Researcher: The target is an Spx/MgsR family RNA polymerase-binding regulatory protein from Aestuariivirga sp.: MTIKLYGLSKCSTCQKATGWLDEHEIKHSFSDVKDNPVTKEQVATWSKSLGGWEKMINKAGYTWRGLPPEKTANLTEAKAVALAVANPSLIRRPLIEHKDGSVTVGFSKKIQDLLA

The starting design is a 94-residue minibinder: SLKDFLKYDIKEYLEIVKKEFKKLPKEQQKEIKDLIKFFKKNLKSVKTLKELYEAFEEFIVEISELGDDEDEEIKKFVDLIFDIFMELIERFLQ

Predicted starting complex, target first:
């Protein structure tokens, strides 16, 4: 099984991650979520693996802050998944599907140690 | 114009960002300096307002990820620099 990364090609952390994996000769694939739309099933699985939508969605950016309050109020998992499918830039990046089926977000030293 | 915003207002904005990040731990300051370089690189290809917002979104999101969920100082910093950017773009668009 290969490691699968999801994110945006212009994200510096995504570039750092793919470059690091290349340097360490670790097999992986990268999917840009604007070019390759994510599915409801993928996003639901990622949210569950991460421990809930709040672990998957970044609220800091322009996209989240621009959503009407009714769209972000009282989010359930189903609502949050639908929101992330419609607005994939909300998904924390890089989202990494590891060989064992586990999911992480970001590219911290802890994640690098896991992959080494 | 968008050209003038990219030439003059972005410079003003980034000087404010550098001043405000002095309140953060030195490692975060170093990382934000790198993110500023990356943001400036992304801005070179910006031709539309949509592209400007996309570049800014990457910048602000990457900074927000420098702290964990309990890092209130990075959250305050992110909110501040987001608000300043939006104020500058609103002024420009009016």
């Amino acid at each position: 099984m290969t490691i699968k990364l999801y994110g945006l090609s212009k994200c510096s952390t995504c570039q750092k991650a793919t470059g690091w994996l290349d340097e360490h000769e670790i097999k992986h694939s990268f999917s840009d979520v604007k070019d390759n739309p994510v599915t409801k099933e993928q996003v639901a699985t990622w949210s569950k693996s991460l421990g809930g939508w709040e672990k998957m969605i970044n609220k800091a950016g322009y996209t989240w802050r621009g959503l009407p309050p009714e769209k972000t109020a009282n989010l359930t998992e189903a609502k949050a998944v639908a929101l992330a499918v419609a607005n994939p830039s909300l998904i924390r990046r890089p989202l990494i599907e590891h060989k064992d089926g586990s999911v992480t977000v970001g590219f911290s030293k802890k994640i690098q140690d896991l992959l080494a | 114009s968008l050209k003038d915003f990219l030439k003059y207002d972005i410079k003003e904005y980034l000087e404010i960002v550098k001043k405000e990040f002095k309140k953060l731990p030195k490692e975060q300051q170093k990382e934000i300096k790198d993110l500023i370089k990356f943001f400036k690189k992304n801005l070179k290809s910006v031709k539309t307002l949509k592209e400007l917002y996309e570049a800014f979104e990457e910048f602000i999101v990457e900074i927000s990820e420098l702290g964990d969920d309990e890092d209130e100082e990075i959250k305050k910093f992110v909110d501040l620099i987001f608000d300043i950017f939006m104020e500058l773009i609103e002024r420009f668009l009016q």

Where do they meet?

Modeller: The structures and outcomes here are all computed predictions, with no binding measurements behind them. The binder's second, third and fourth helices cover a site that includes the target's L8, K10 to T13, Q15, K34, much of the stretch from N58 to R65, and S89, R92 and R93. Each trial edits the best binder so far, called the reference.

Researcher: The first trial is F38E+V78I. Binder F38, in helix 2, rests against target K10, C11, S12 and Q15, while V78, in helix 4, grazes target A60 and R65. Is the binder improved?

Modeller: It appears not; predicted binding worsens greatly. E38 keeps only target S12, and I78 stays as peripheral as the valine. Lost aromatic packing may be responsible, but the two edits are not separated.

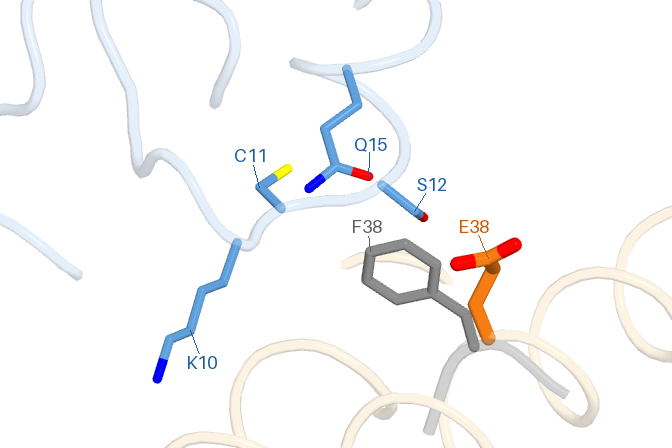
F38E beside target K10, C11, S12 and Q15, with the old side chain gray, the new one orange and target residues blue. The close-ups each come from a single predicted structure, whose polar contacts are dashed; the text goes by what most predictions agree on, which may be fewer bonds.

Researcher: Binder D79, in helix 4, forms a salt bridge with target R65. Compared with the reference, does D79T improve binding?

Modeller: No, predicted binding declines sharply. Threonine hardly reaches the arginine, and the missing salt bridge is the likely cost.

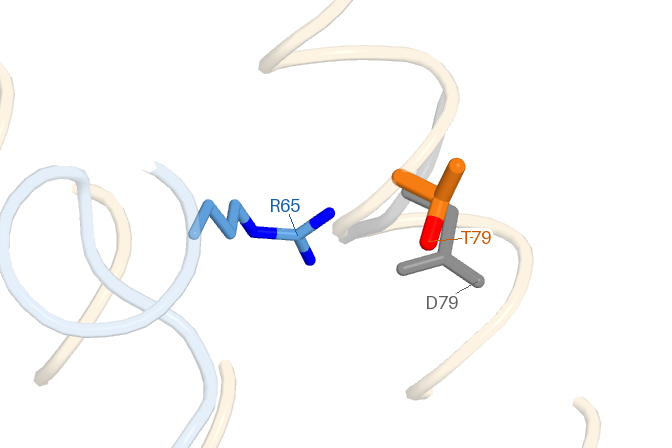
D79T beside target R65.

Researcher: Does D79Q, replacing that same partner of target R65 with a longer side chain, sacrifice binding strength?

Modeller: Yes, a great deal of predicted strength is lost. Glutamine does hydrogen bond to the arginine, which suggests that a neutral contact cannot stand in for the negative charge.

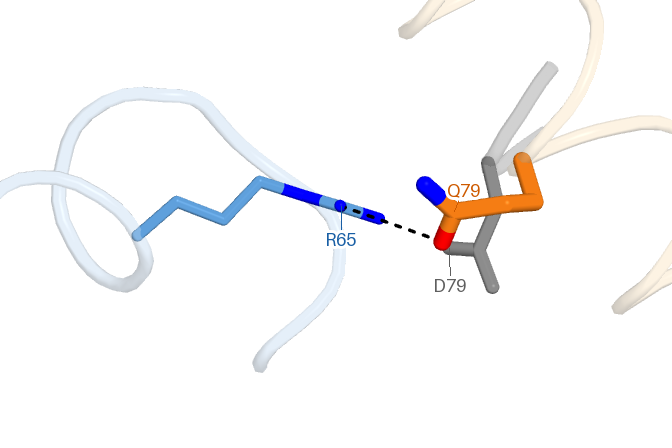
D79Q beside target R65.

Researcher: Binder E58, in helix 3, touches target C11 and forms a salt bridge with target R93. Would E58I lose grip?

Modeller: No, its grip is expected to tighten, and it becomes the reference. Isoleucine gives up the bridge and nestles against target L8, K10 and C11. Leucine, cysteine and the carbon stem of lysine offer a nonpolar surface, and covering it probably outweighs the charge pair.

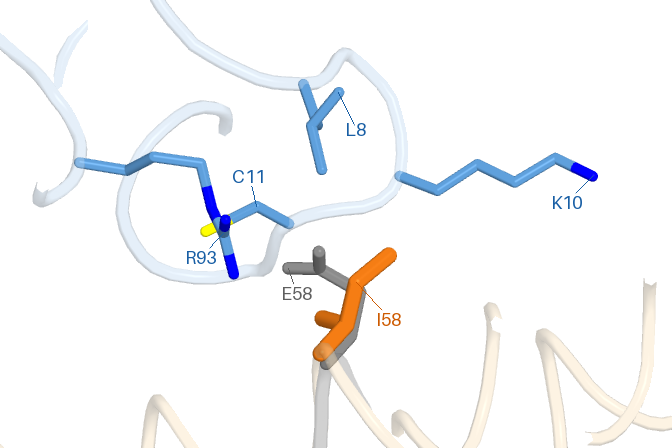
E58I among target L8, K10, C11 and R93.

Researcher: Next is I58K+E65Q. Binder I58 covers that patch, and E65, further along helix 3, hydrogen bonds to target N58 and pairs with target R92. Is this an improvement?

Modeller: It appears not; modelled binding is far worse. K58 only skims target K10 and R93. Q65 keeps the bond to target N58 and reaches the R93 backbone, but merely leans on R92. Binder D69 picks up a salt bridge to that arginine, while binder N42, E54 and E62 lose bonds to target K10, K34 and S12, respectively. A lysine among positive neighbours is plausibly unfavorable, though either edit could contribute.

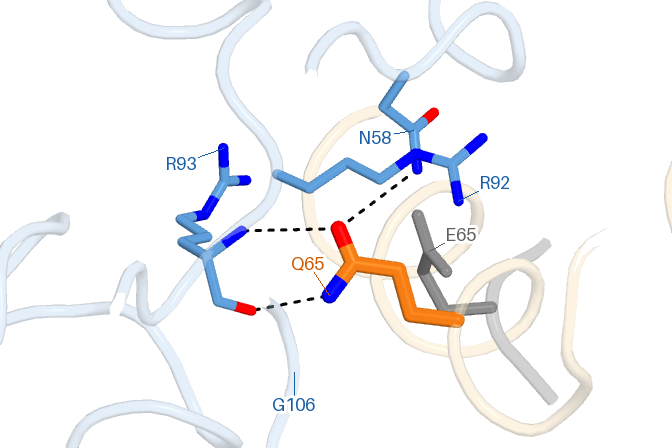
E65Q with target N58, R92, R93 and G106.

Researcher: In the reference, binder F38 lies against just target S12. Does the F38H version bind better?

Modeller: Yes, predicted binding improves, and F38H joins E58I in the reference. Histidine keeps that contact and adds hydrogen bonds to the backbone of target K10 and S12. A polar ring seems to suit these backbone groups, to which phenylalanine offers no such bonds.

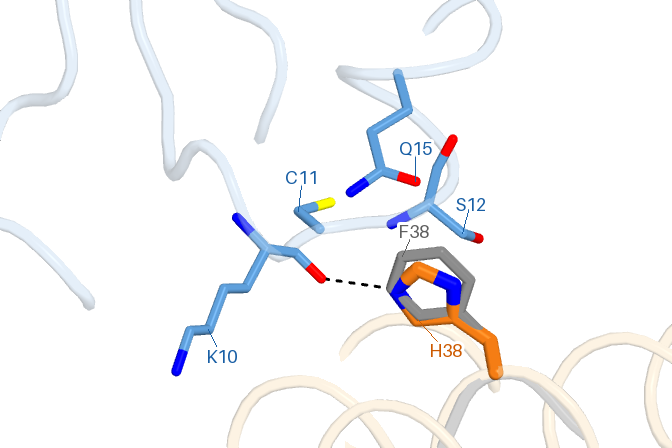
F38H beside target K10, C11, S12 and Q15.

Researcher: H38F+I58Q replaces both that backbone-bonding histidine and the isoleucine on target L8, K10 and C11. Does it sacrifice strength?

Modeller: Yes, computed strength falls steeply. F38 spreads over target K10, C11, S12 and Q15 without the hydrogen bonds, and Q58 touches target C11 and bonds to R93. Undoing the histidine presumably explains some of the loss, and uncovering the nonpolar patch may add to it.

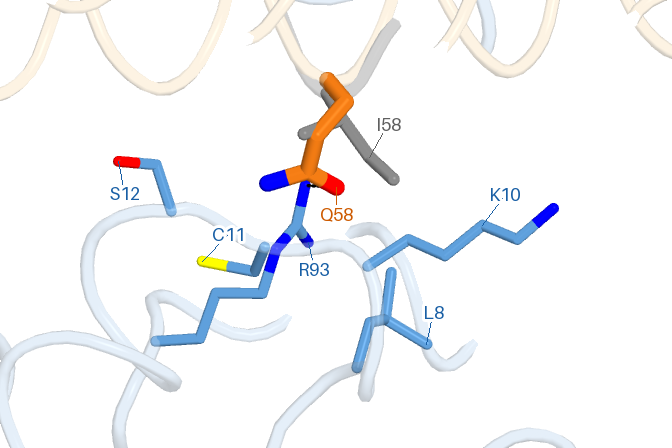
I58Q among target L8, K10, C11, S12 and R93.

Researcher: Binder F82, in helix 4, sits against target Y62 and R65. Would F82Y loosen the grip?

Modeller: No, the predicted grip stays about the same, so the reference stands. Tyrosine meets the same residues, and its hydroxyl finds no evident partner on the target.

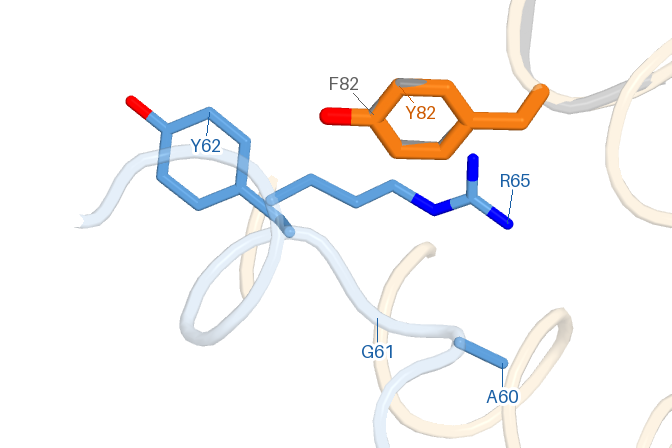
F82Y near target A60, G61, Y62 and R65.

Researcher: Binder Y53, in helix 3, also leans on target Y62. Is the binder improved by Y53L?

Modeller: It appears not; little changes in the prediction, and the edit is not kept. Leucine still contacts the target's ring, so nonpolar bulk may be enough here.

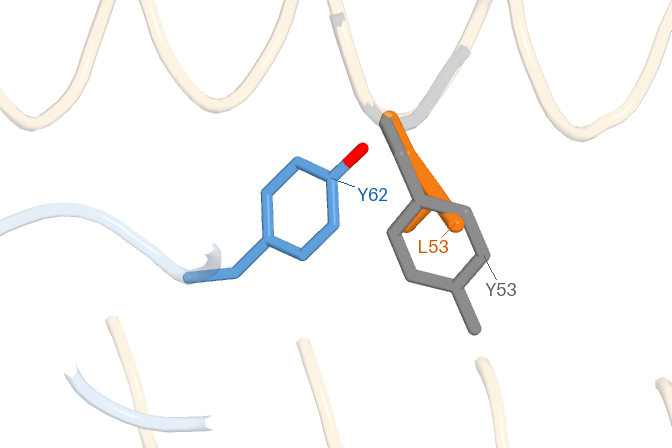
Y53L beside target Y62.

Researcher: Binder V61, in helix 3, touches target N58. Does V61E bind better than the reference?

Modeller: No, predicted binding drops a long way. Glutamate contacts target G61 and gains a salt bridge with target R93, but binder E57 loses its contact with target G61 and its bonds to the backbone of Y62 and T63. The new charge, one helical turn from E57, may disturb interactions worth more than the bridge.

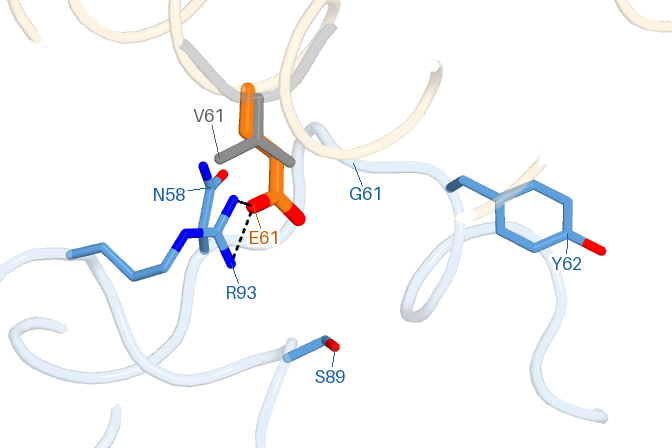
V61E among target N58, G61, Y62, S89 and R93.

Researcher: Y53F+E54F changes neighbours in helix 3, where Y53 meets target Y62 and E54 forms a salt bridge with target K34. Is strength sacrificed?

Modeller: No, modelled strength is preserved, and the reference is unchanged. F53 stays on target Y62, and F54 lies against target L8 and K34. Binder E57 and I60 also gain packing with target S89 and G61, respectively. The added contact may offset the lost bridge.

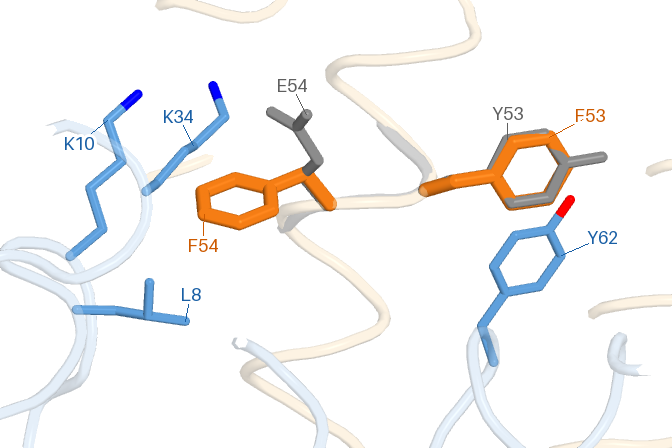
Y53F+E54F with target L8, K10, K34 and Y62.

Researcher: Binder E57 lies along target G61, Y62 and T63, bonding to the backbone of the latter two and to the T63 and S89 side chains. Binder E65 holds target N58 and R92. Would E57K+E65V lose grip?

Modeller: Yes, its grip is expected to loosen greatly. The binder cannot be placed reliably, so its new contacts are unknown. Reversing one charge and removing another probably breaks both sets of polar contacts, but the blame cannot be divided.

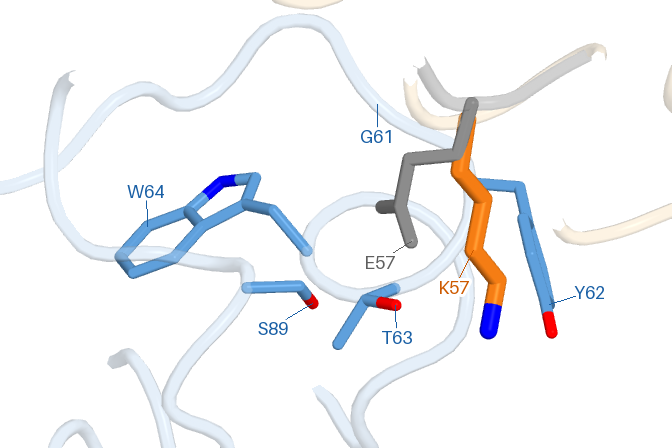
E57K, laid onto the earlier design's pose, with target G61, Y62, T63, W64 and S89.

Researcher: E57D+F82Y shortens that same acid at target G61 to T63 and S89, and changes the ring on target Y62 and R65. Is the binder improved?

Modeller: It appears so; predicted binding is stronger, and both edits enter the reference. D57 bonds to the target's Y62 backbone and to T63 and S89, though no longer to the T63 backbone. Y82 keeps the ring's contacts, and binder I60 now meets target G61. Since F82Y alone changes little, E57D probably drives the gain, perhaps by letting helix 3 settle closer.

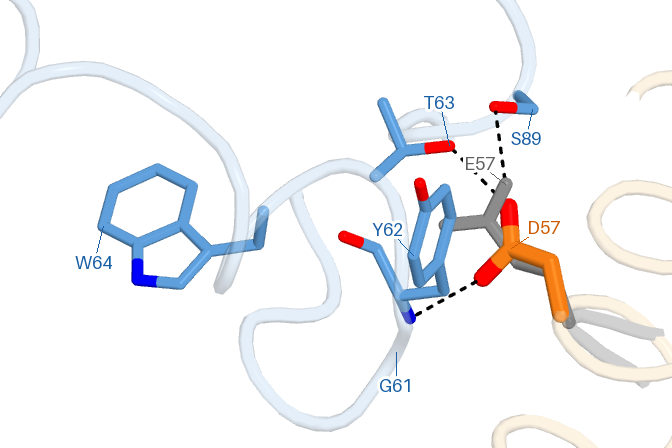
E57D with target G61, Y62, T63, W64 and S89.

Researcher: Binder V61 still rests on target N58. Against this reference, does V61Y improve binding?

Modeller: No, computed binding declines. Tyrosine touches target N58, R92 and R93 and bonds to the R93 backbone, while binder F56 reaches target Y62 and binder D57 bonds to the target's T63 backbone. These added contacts do not explain the decline, though the ring may be too bulky.

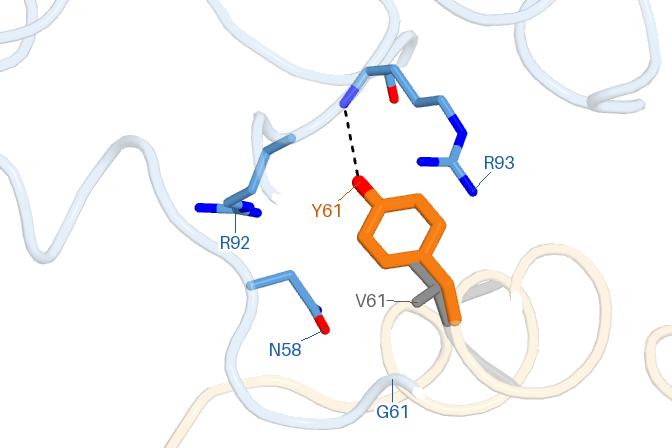
V61Y among target N58, G61, R92 and R93.

Researcher: Binder N42, in helix 2, touches target K10 and hydrogen bonds to its backbone. Does N42Y sacrifice strength?

Modeller: No, predicted strength holds about level, and the edit is not carried forward. Tyrosine keeps the contact without the bond, and binder H38 trades its bond to the target's S12 backbone for one to Q15. The asparagine's bond seems dispensable.

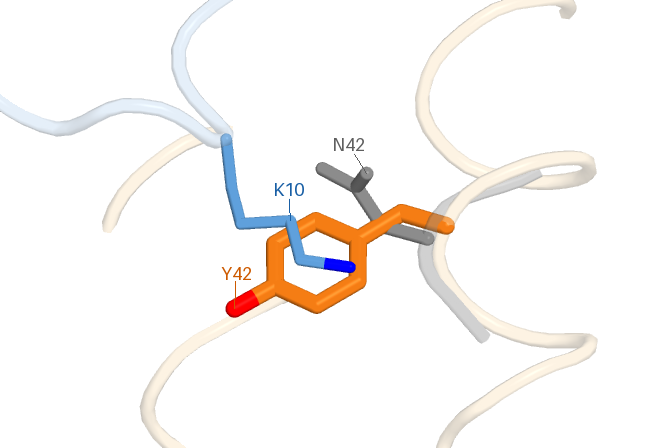
N42Y beside target K10.

Researcher: Binder H38 touches target S12 and bonds to the backbone of K10 and S12. Would H38N lose grip?

Modeller: No, the modelled grip is much the same, and histidine stays. Asparagine retains the bond to target K10 and the packing against S12, suggesting that a smaller hydrogen bond donor can do this job.

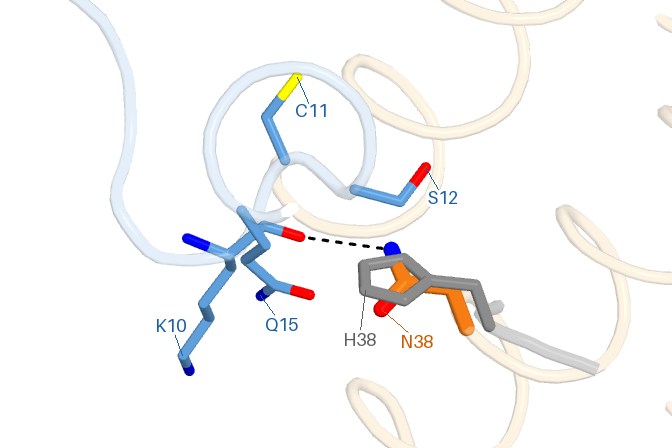
H38N beside target K10, C11, S12 and Q15.

Researcher: D79E lengthens the binder's salt bridge partner for target R65. Is that an improvement?

Modeller: It appears not; predicted binding hardly moves, and the reference stands. Glutamate keeps the bridge. Set beside threonine and glutamine, it implies that charge matters more here than length.

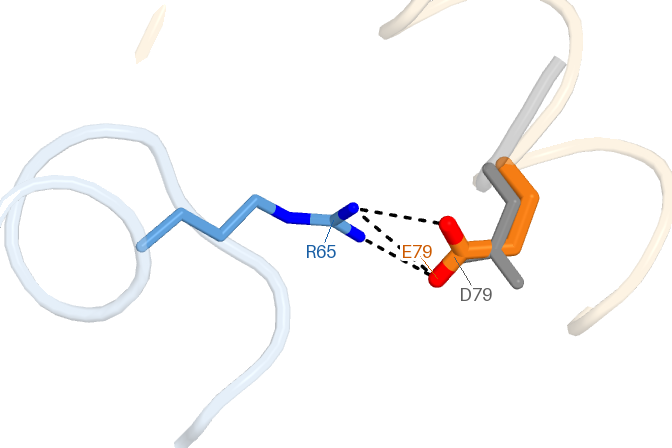
D79E beside target R65.

Researcher: Binder D57 touches target Y62 and bonds to its backbone, as well as to target T63 and S89. Does D57L bind better than the reference?

Modeller: No, predicted binding is far weaker. Leucine finds no stable contact, and the binder shifts. Its N42 and S45 lose interactions with target K10, and its Y53 leaves target Y62, which binder I60 now touches. Leucine is close to aspartate in shape, so the missing hydrogen bonds probably serve to position the binder.

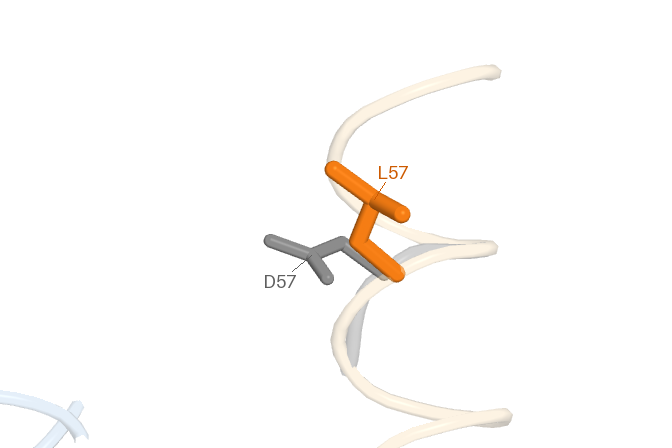
D57L, with the old binder laid onto the new pose.

Researcher: Binder E62, in helix 3, lies against target C11 and S12 and bonds to both backbone and side chains of target S12 and T13. Does E62T sacrifice strength?

Modeller: Yes, predicted strength falls. Threonine only brushes those residues. Binder H38 also loses its bond to the target's S12 backbone, and binder E65 its bridge to target R92. Threonine probably lacks both the reach and the carboxylate that this cluster of donors calls for.

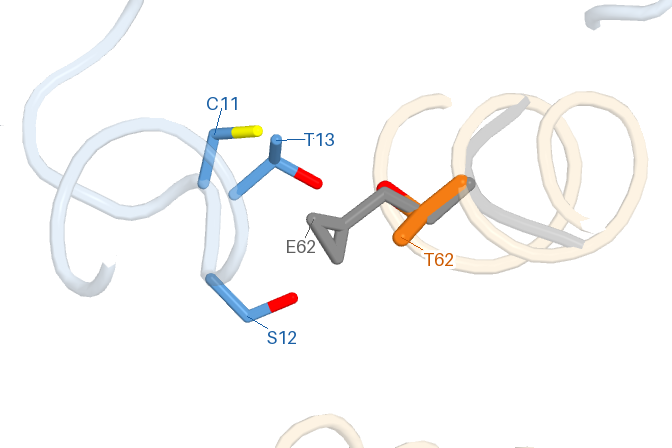
E62T beside target C11, S12 and T13.

Researcher: Which design is best overall?

Modeller: The one carrying F38H+E57D+E58I+F82Y. It is predicted to bind far better than the start, with a confidently modelled interface: SLKDFLKYDIKEYLEIVKKEFKKLPKEQQKEIKDLIKHFKKNLKSVKTLKELYEAFDIFIVEISELGDDEDEEIKKFVDLIYDIFMELIERFLQ

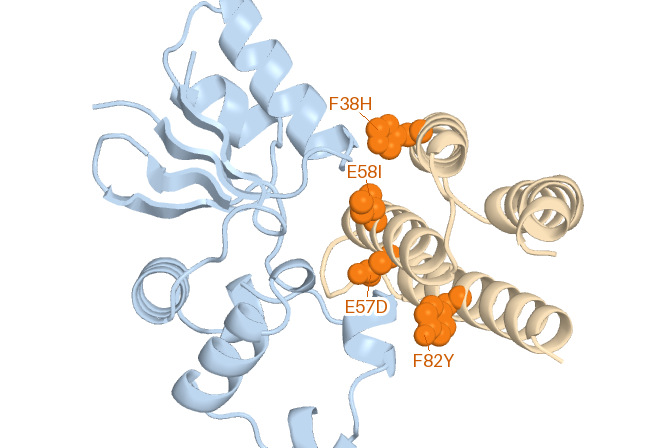
The final complex, with the target pale blue, the binder pale orange and side chains that differ from the start as orange spheres.

Researcher: What does this target want from a binder?

Modeller: The predictions favor an interface centred on helix 3 and supported by well-placed acids. Binder position 57 suits aspartate, bonding to target Y62, T63 and S89. Position 62 suits glutamate, reaching target S12 and T13, and position 79 takes either acid opposite target R65. They also favor nonpolar isoleucine at binder position 58, over target L8, K10 and C11, compact valine at 61, and histidine or asparagine at 38 to bond with the target's K10 backbone. Binder E65 looks worth keeping, though it is never edited alone.

Around target Y62 there is more latitude, with tyrosine, phenylalanine or leucine at binder position 53 and either phenylalanine or tyrosine at 82. Binder positions 42 and 54 also tolerate the rings tried there.

The predictions argue against a neutral residue at 79, leucine at 57, threonine at 62, glutamate or tyrosine at 61, and, less certainly, lysine at 57 or 58. An extra salt bridge or a larger contact surface is not enough by itself: the favored designs cover the target's nonpolar patch while keeping the polar anchors in place.